A leucine near the end of a helix is the landmark of this site on a cupin domain-containing protein from Halobacteria. It lies in a nonpolar patch, next to an arginine, and the binder facing it is a nanobody (VHH).

Target sequence: MTERMRNGSEGLTAESASSQVIENPIAGEQVTFLRRRDDTDGELVELELVAEPFAAGPPEHVHDHQEERFEILAGSVTGTLDGEPFTATAGDSLVVSAGTPHRWWNDGEEELRARVEVRPALEIAEFLETVYGLAADGKTNAKGIPNPLQMAVIADHYWETNHLVSPPAPIQKLVFSLLAPLGRLVGYRAFYPEYSSRSDRVD

Starting nanobody: QVQLQESGGGLVQAGGSLRLSCAASGNISNLSTYGWYRQAPGKEREFVAGITLSIKKYADSVKGRFTISRDNAKNTVYLQMNSLKPEDTAVYYCAAEDRPTQGNYWGQGTQVTVSS

Predicted complex (target, then binder):
């Protein structure tokens, strides 16, 4: 039991001794994994999100099978939840139910810091490692988007974890399912071990 | 069982052309994407070209010189190789992705040798 969990200054719990950090310099975001799928027998991923002032956040997306719980530790977050605008500040919490389209961003002058739980875990940690790693490795455009074949492999593999709201899901599913095999043949992957944040990772 | 059989390799002078064929046979209903790889002596196998439906992708080193195509009636994929260079010398392998496993079936390979 880690009753000595820290607030946003360190932002870490006792579980953070096993935590991994990933950064997305294009998005101005950092994620620290506090607990991952293997740590929780698939029940959840717990992470701390840090987003720079004016970070644009992700495009509108949906987790068909996961609930997200946000606890705002510092700064503020703005966004939409099922089309309805919201703002939250330090001390606030919010819940995004499975299947709810949402988007968030930091339009404030201070760093956003939030603790996030995603239930069930699925492959959300691996998804984030891949997207952040590609961005940090210069494999994306200035908006953090990889080339279409890499995008297709990612979107196809992680569809059940999350997907974009636009374009319409049936069109996305068709396009990505057609392109992903070609992307894999070219050598694109949905997961890259070199981007994994785990401490036992080998070169 | 899936079998991929390459043909059309050989010795050719620099600047020449060759056409490789890959005939697919057996239980091919789960194959949707075909490609060509090559492996030069002492080097790792590298992607050359791929095709799914009519969508094509090429390695940068062969763009403008090689063309991949498919004849669905014959279950055959072709690689037309023009303006060949000594650097294109390699064993060329046909590959097909098995959709359920996302792994590849491979042919036995066909040697292409480009002389100066």
């Amino acid at each position: 039991m880690t009753e000595r969990m820290r607030n946003g200054s360190e932002g870490l719990t006792a579980e953070s001794a096993s935590s991994q950090v990933i950064e997305n310099p294009i998005a101005g975001e950092q994620v620290t994994f506090l607990r991952r799928r293997d740590d929780t027998d698939g029940e959840l991923v717990e992470l701390e999100l840090v987003a720079e002032p004016f970070a644009a956040g992700p495009p509108e997306h949906v987790h068909d099978h996961q609930e997200e719980r946000f606890e705002i530790l510092a700064g503020s977050v703005t966004g939409t939840l099922d089309g309805e605008p919201f703002t939250a500040t330090a001390g606030d919490s919010l819940v995004v139910s499975a299947g709810t389209p949402h988007r968030w961003w930091n339009d404030g002058e201070e760093e956003l810091r939030a603790r996030v739980e995603v239930r069930p875990a699925l492959e959300i940690a691996e998804f984030l490692e891949t997207v952040y790693g590609l961005a940090a490795d210069g494999k994306t455009n200035a908006k953090g988007i990889p080339n279409p074949l890499q995008m297709a492999v990612i979107a196809d593999h992680y569809w059940e974890t999350n997907h974009l709201v636009s374009p319409p899901a049936p069109i996305q599913k068709l396009v990505f399912s057609l392109l992903a095999p070609l992307g894999r043949l070219v050598g694109y992957r949905a997961f890259y071990p070199e981007y994994s944040s785990r401490s036992d990772r080998v070169d | 069982q899936v079998q991929l059989q390459e043909s059309g390799g050989g010795l050719v002078q620099a600047g020449g052309s060759l056409r490789l064929s890959c005939a697919a046979s057996g239980n091919i209903s789960n194959l949707s994407t075909y490609g060509w790889y090559r492996q030069a002596p002492g080097k790792e196998r590298e992607f050359v070209a791929g095709i799914t439906l009519s969508i094509k992708k090429y390695a940068d080193s062969v763009k403008g010189r090689f063309t991949i195509s498919r004849d669905n009636a014959k279950n055959t994929v072709y690689l037309q190789m023009n303006s060949l260079k000594p650097e294109d010398t390699a064993v060329y392998y046909c590959a097909a992705e098995d959709r359920p496993t996302q792994g590849n079936y491979w042919g036995q390979g066909t040697q292409v040798t480009v002389s100066s």

All structures and effects on binding here are computational predictions, not measurements. Numbering runs sequentially along each chain and follows no antibody scheme.

That leucine is target L185. At the start, binder T33, Y37 and F47 surround it, and Y37 also hydrogen bonds to its backbone. The binder's CDR2 loop covers target L149, L178, L179, L182 and V186. From CDR3, E97 forms a salt bridge with target R184, and Q102 rests against the same arginine. Each trial edits the best design so far, called the working design.

## Trial 1: I51D and L53H

With I51D and L53H in CDR2, computed binding goes down sharply. Binder I51 originally grazes target L182, and L53 lies against target L178; the variant cannot be placed with confidence. Polar side chains may be costly here because leucines cannot replace the hydrogen bonds they make with water.

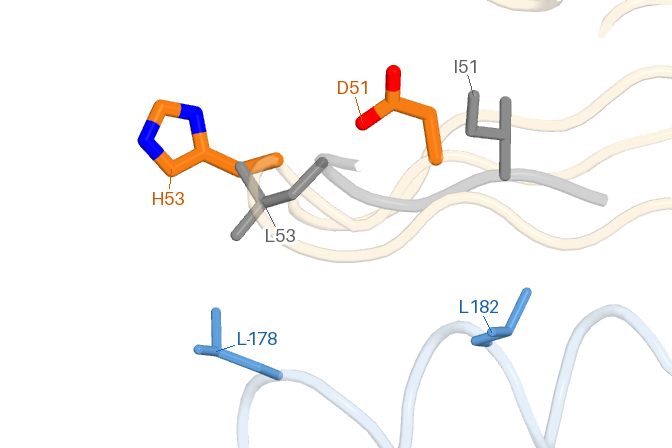
Binder edits I51D and L53H, with old side chains in gray, new ones in orange, and target L178 and L182 in blue. Here and below, any dashes link polar atoms that lie close in one sampled model; only those that persist from model to model count as bonds in the text.

## Trial 2: T33V and I55L

Pairing T33V in CDR1 with I55L in CDR2 makes the modelled interaction much weaker. Binder T33 meets target P181, L182 and L185, while I55 meets target L179 and L182. Valine replaces a hydroxyl with a methyl and leucine merely moves a branch, yet no reliable complex emerges. Preserving size evidently does not guarantee a fit.

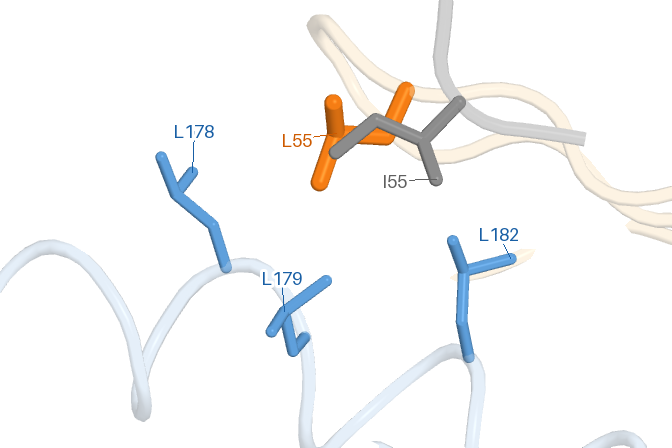
Binder I55L beside target L178, L179 and L182.

## Trial 3: Y34K and I55M

The variant with Y34K in CDR1 and I55M in CDR2 ranks far worse. Binder Y34 only brushes target L185, whereas I55 sits against target L179 and L182. The new arrangement is too uncertain to read. Losing the aromatic ring might disturb the nanobody's own packing, though methionine could also contribute.

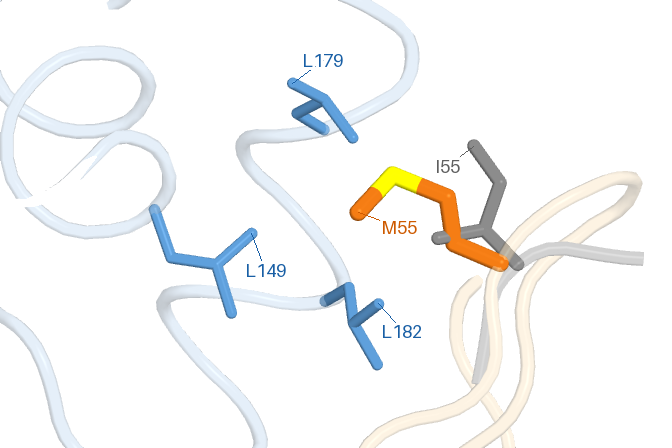
Binder I55M, laid onto the working design's pose, with target L149, L179 and L182.

## Trial 4: T33S and G35S

Computed binding falls steeply with the CDR1 edits T33S and G35S. The first removes a methyl from a residue touching target P181, L182 and L185, and the second adds a side chain where glycine just reaches L185. Lost packing or crowding could be responsible, but there is no dependable structure to tell them apart.

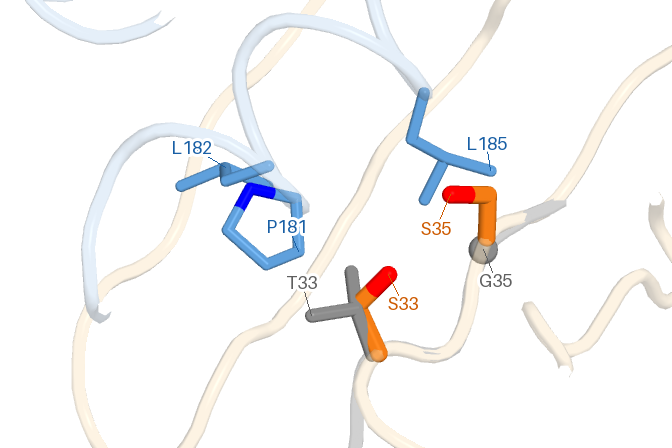
Binder T33S and G35S, overlaid on the working design's pose, near target P181, L182 and L185.

## Trial 5: T52F and K57I

With T52F and K57I in CDR2, the nanobody is predicted to bind more tightly. Binder T52 touches only target L182, but F52 spreads across L178, P181 and L182. At binder position 57, lysine contacts target L149, L182 and V186, while isoleucine contacts L182 and L185.

A broad ring and an uncharged side chain plausibly suit this nonpolar helix, although their contributions cannot be separated. The gain comes despite lost packing between binder Y37 and target L185, binder L53 and target L178, and binder I55 and target L179. Both edits enter the working design.

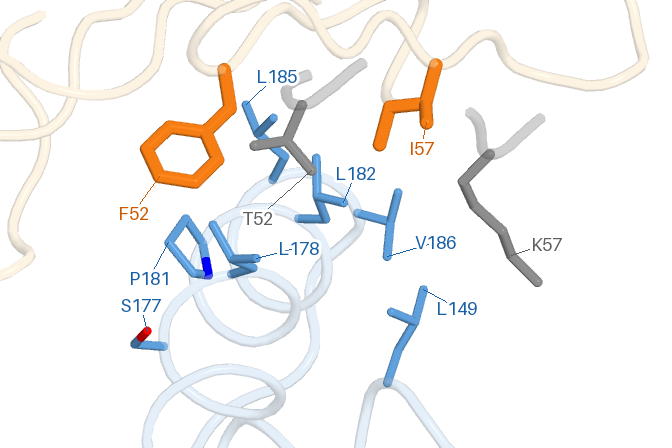
Binder T52F and K57I with target L149, L178, P181, L182, L185 and V186.

## Trial 6: T33V and Y34W

The modelled interaction gets much weaker when CDR1 receives T33V and Y34W. In the working design, binder T33 rests on target P181 and L185, and Y34 skims L185. The variant finds no convincing placement. Valine has now appeared in two unfavorable pairs, hinting that the threonine hydroxyl matters, but tryptophan's bulk is another possible cause.

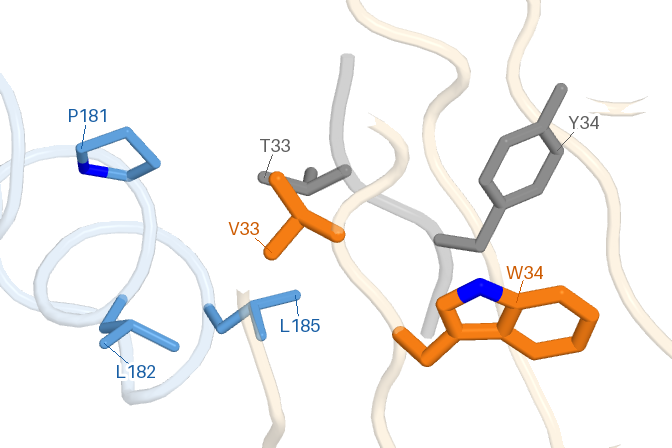
Binder T33V and Y34W near target P181, L182 and L185.

## Trial 7: F52V and I57Y

Making F52V and I57Y in CDR2 sends computed binding far down. Valine shrinks the side chain spanning target L178, P181 and L182, while tyrosine enlarges the one against target L182 and L185. This may leave a gap in one place and crowding in another, though the predicted complex is too doubtful to show either.

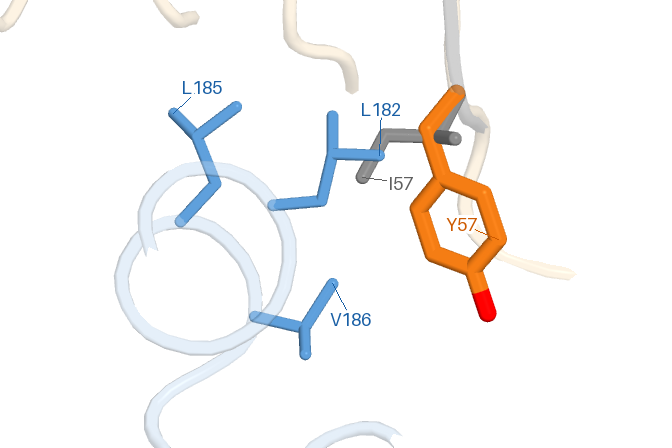
Binder I57Y, superimposed on the working design's pose, with target L182, L185 and V186.

## Trial 8: G35L and F52L

G35L in CDR1 together with F52L in CDR2 ranks much worse, and the variant has no trustworthy pose. Binder G35 lies at the edge of target L185, where there may be no room for leucine. At binder position 52, leucine stays nonpolar but lacks the flat ring that covers target L178, P181 and L182.

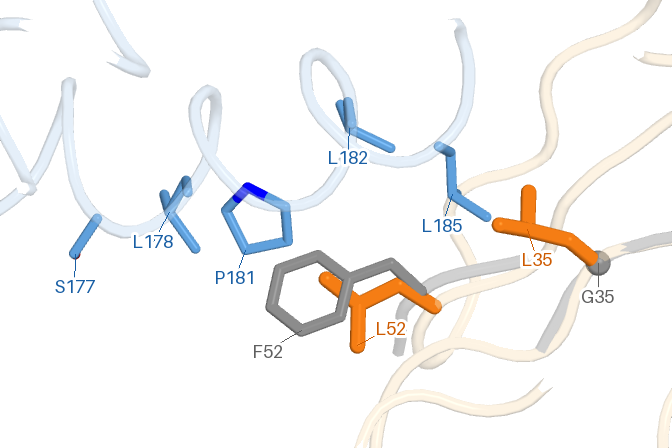
Binder G35L and F52L, laid onto the working design's pose, with target L178, P181, L182 and L185.

## Trial 9: K56T and A95V

K56T in CDR2 and A95V in CDR3 make the modelled interaction much stronger. Neither lysine nor threonine at binder position 56 touches the target consistently. Nor does binder A95, but V95 reaches target L185. Elsewhere, binder Y37 gains a hydrogen bond to the backbone of target V186, and binder I55 gains contact with target L178.

Valine's extra methyl groups probably fill space beside L185, although an indirect effect of K56T cannot be excluded. Both edits are carried forward.

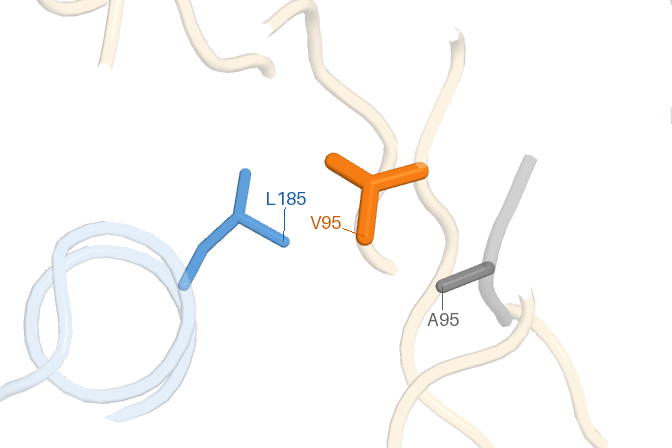
Binder A95V next to target L185.

## Trial 10: G35T and F52W

A nanobody with G35T in CDR1 and F52W in CDR2 is predicted to bind far more weakly. Both edits add bulk, one beside target L185 and the other over target L178, P181 and L182. No reliable new contacts can be assigned. Crowding at binder position 35 would fit the serine and leucine results, but the larger ring may share the blame.

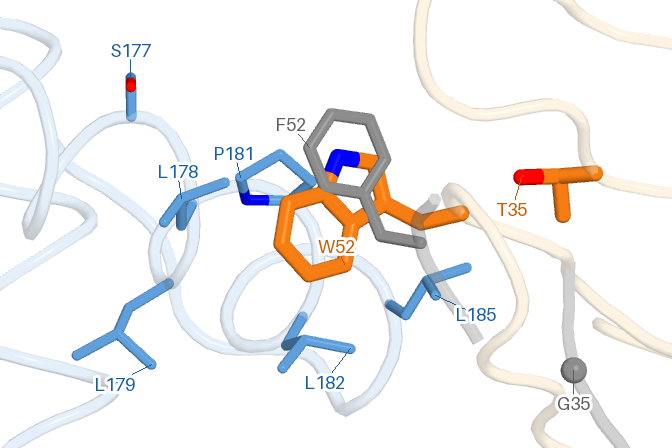
Binder G35T and F52W with target L178, P181, L182 and L185.

## Trial 11: T33M and Y34L

Computed binding drops heavily after T33M and Y34L in CDR1. A long, flexible methionine replaces the compact threonine against target P181, L182 and L185, and the neighboring position, which scarcely reaches L185, loses its ring. The loop may no longer fit the helix, but the variant's placement is too uncertain to confirm this.

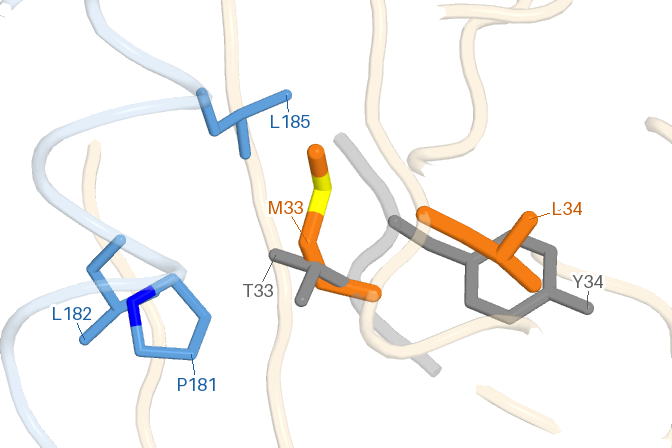
Binder T33M and Y34L beside target P181, L182 and L185.

## Trial 12: F52V and V95A

Combining F52V in CDR2 with the reversal V95A in CDR3 gives a design that ranks far worse. The edits trim the ring lying on target L178, P181 and L182 and the valine reaching target L185. No credible complex results, plausibly because nonpolar contact is withdrawn from two parts of the helix at once.

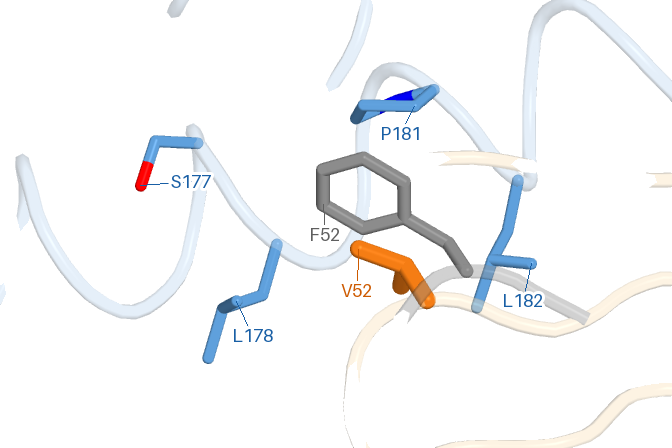
Binder F52V with target S177, L178, P181 and L182.

## Trial 13: F52Y and I55M

F52Y and I55M in CDR2 leave computed binding essentially unchanged. Tyrosine covers target L178, P181 and L182 as phenylalanine does, and methionine keeps isoleucine's contacts with L178 and L182. Binder I57 additionally reaches target V186.

The shared six-membered ring and a flexible nonpolar neighbor appear to preserve the fit. This also casts suspicion on Y34K in trial 3, although that design differs elsewhere. The working design keeps F52 and I55.

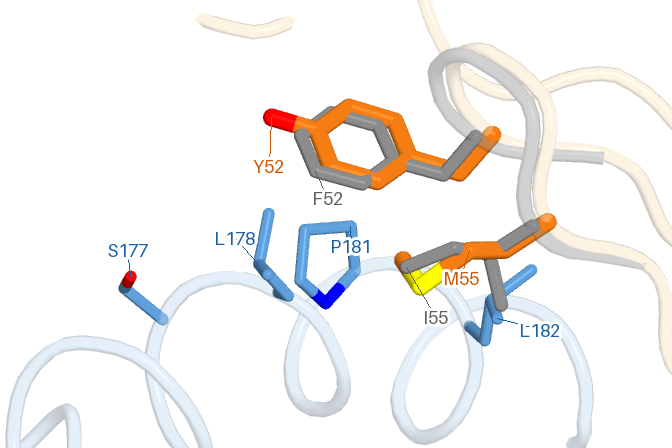
Binder F52Y and I55M alongside target S177, L178, P181 and L182.

## Trial 14: G35I and I57Y

With G35I in CDR1 and I57Y in CDR2, the modelled interaction weakens greatly. Binder G35 lightly touches target L185, and binder I57 now leans on target L182. Both replacements are larger, so crowding is a reasonable inference, but the variant settles into no dependable arrangement that would reveal it.

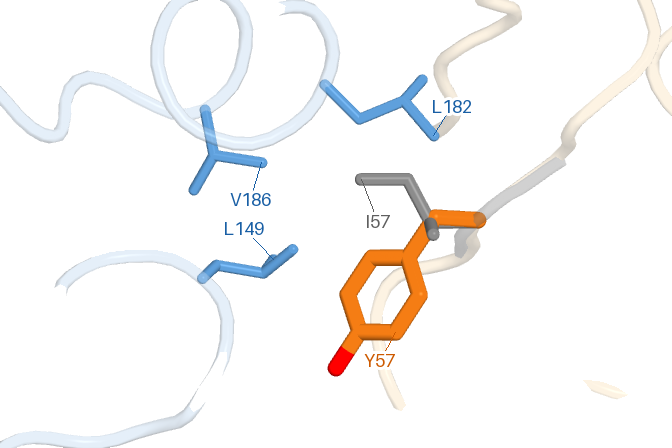
Binder I57Y, overlaid on the working design's pose, with target L149, L182 and V186.

## Trial 15: F52W and Q102L

The variant carrying F52W in CDR2 and Q102L in CDR3 is predicted to bind more weakly. Tryptophan retains the contacts with target L178, P181 and L182, and leucine lies against target R184 as glutamine does. The contacts therefore do not explain the decline. The larger ring may fit less well, or arginine may prefer a polar neighbor.

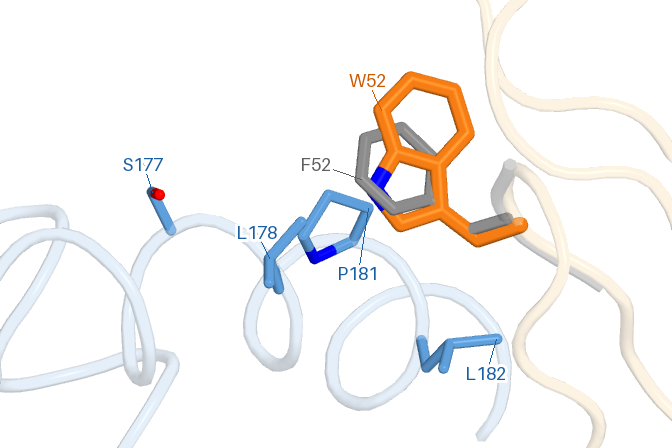
Binder F52W near target S177, L178, P181 and L182.

## Trial 16: F52V and Q102M

Computed binding goes down markedly with F52V in CDR2 and Q102M in CDR3. Valine keeps contact with target L182 but loses L178 and P181, while methionine maintains the contact with target R184. The shorter reach at binder position 52, much like that of the starting threonine, is the likelier cause, though it is not tested alone.

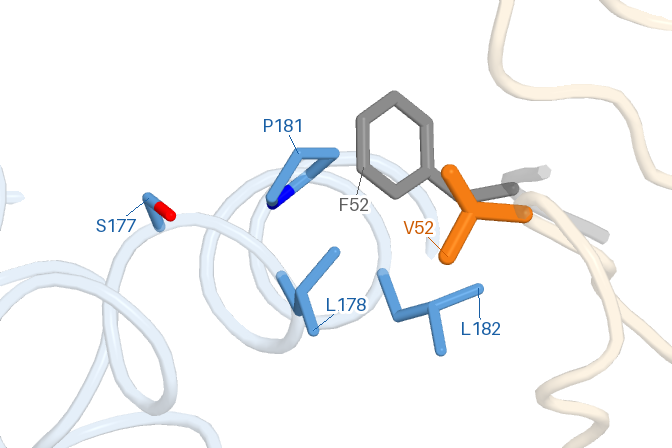
Binder F52V beside target S177, L178, P181 and L182.

## Trial 17: F52W and Q102E

F52W in CDR2 paired with Q102E in CDR3 ranks far worse. Here tryptophan touches target L178 and L182 but loses P181. Binder E102 stays against target R184, adding a salt bridge to it and a hydrogen bond to target H157, but it also comes close to the negatively charged target D156.

This variant differs from that of trial 15 only at binder position 102, so glutamate appears less suitable than leucine alongside W52. Charge repulsion and the altered ring packing may outweigh the new polar bonds.

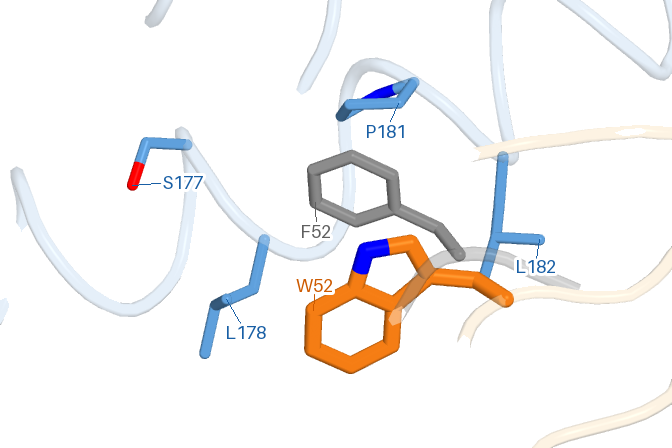
Binder F52W with target S177, L178, P181 and L182.

## What the target wants

The best design overall is that of trial 9, carrying T52F, K56T, K57I and A95V. It ranks far better than the start, and its interface is predicted with confidence.

Final nanobody: QVQLQESGGGLVQAGGSLRLSCAASGNISNLSTYGWYRQAPGKEREFVAGIFLSITIYADSVKGRFTISRDNAKNTVYLQMNSLKPEDTAVYYCVAEDRPTQGNYWGQGTQVTVSS

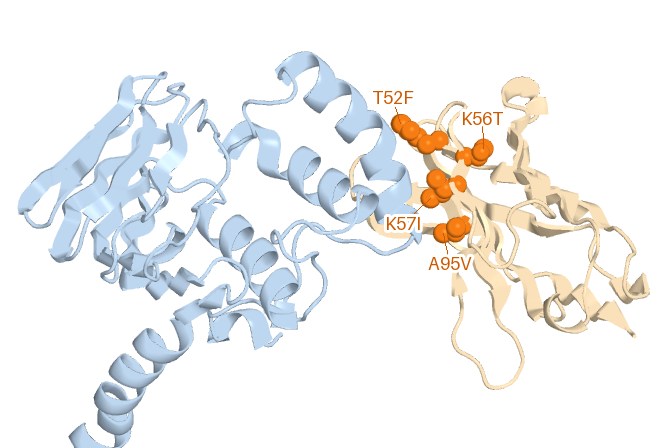
The whole final complex, with the target in pale blue, the binder in pale orange, and side chains that differ from the start as orange spheres.

The predictions favor a close nonpolar fit along the target helix. Binder position 52 does best with phenylalanine, or comparably tyrosine, across target L178, P181 and L182. Isoleucines at binder positions 55 and 57 extend that surface, with methionine tolerated at 55. Around target L185, the favored binder residues are compact T33, aromatic F47 and branched V95. Polar contacts complete the interface: binder Y37 hydrogen bonds to the backbone of target L185 and V186, while binder E97 pairs with target R184, flanked by neutral Q102.

The predictions argue against enlarging binder G35, replacing T33 or Y34, putting polar residues at 51 and 53, using a small side chain or tryptophan at 52, placing tyrosine at 57, or adding negative charge at 102. These cautions come from paired edits, so each is provisional. The favored binder fills the space beside the target's leucines without crowding it, and places charge with every nearby target residue in view.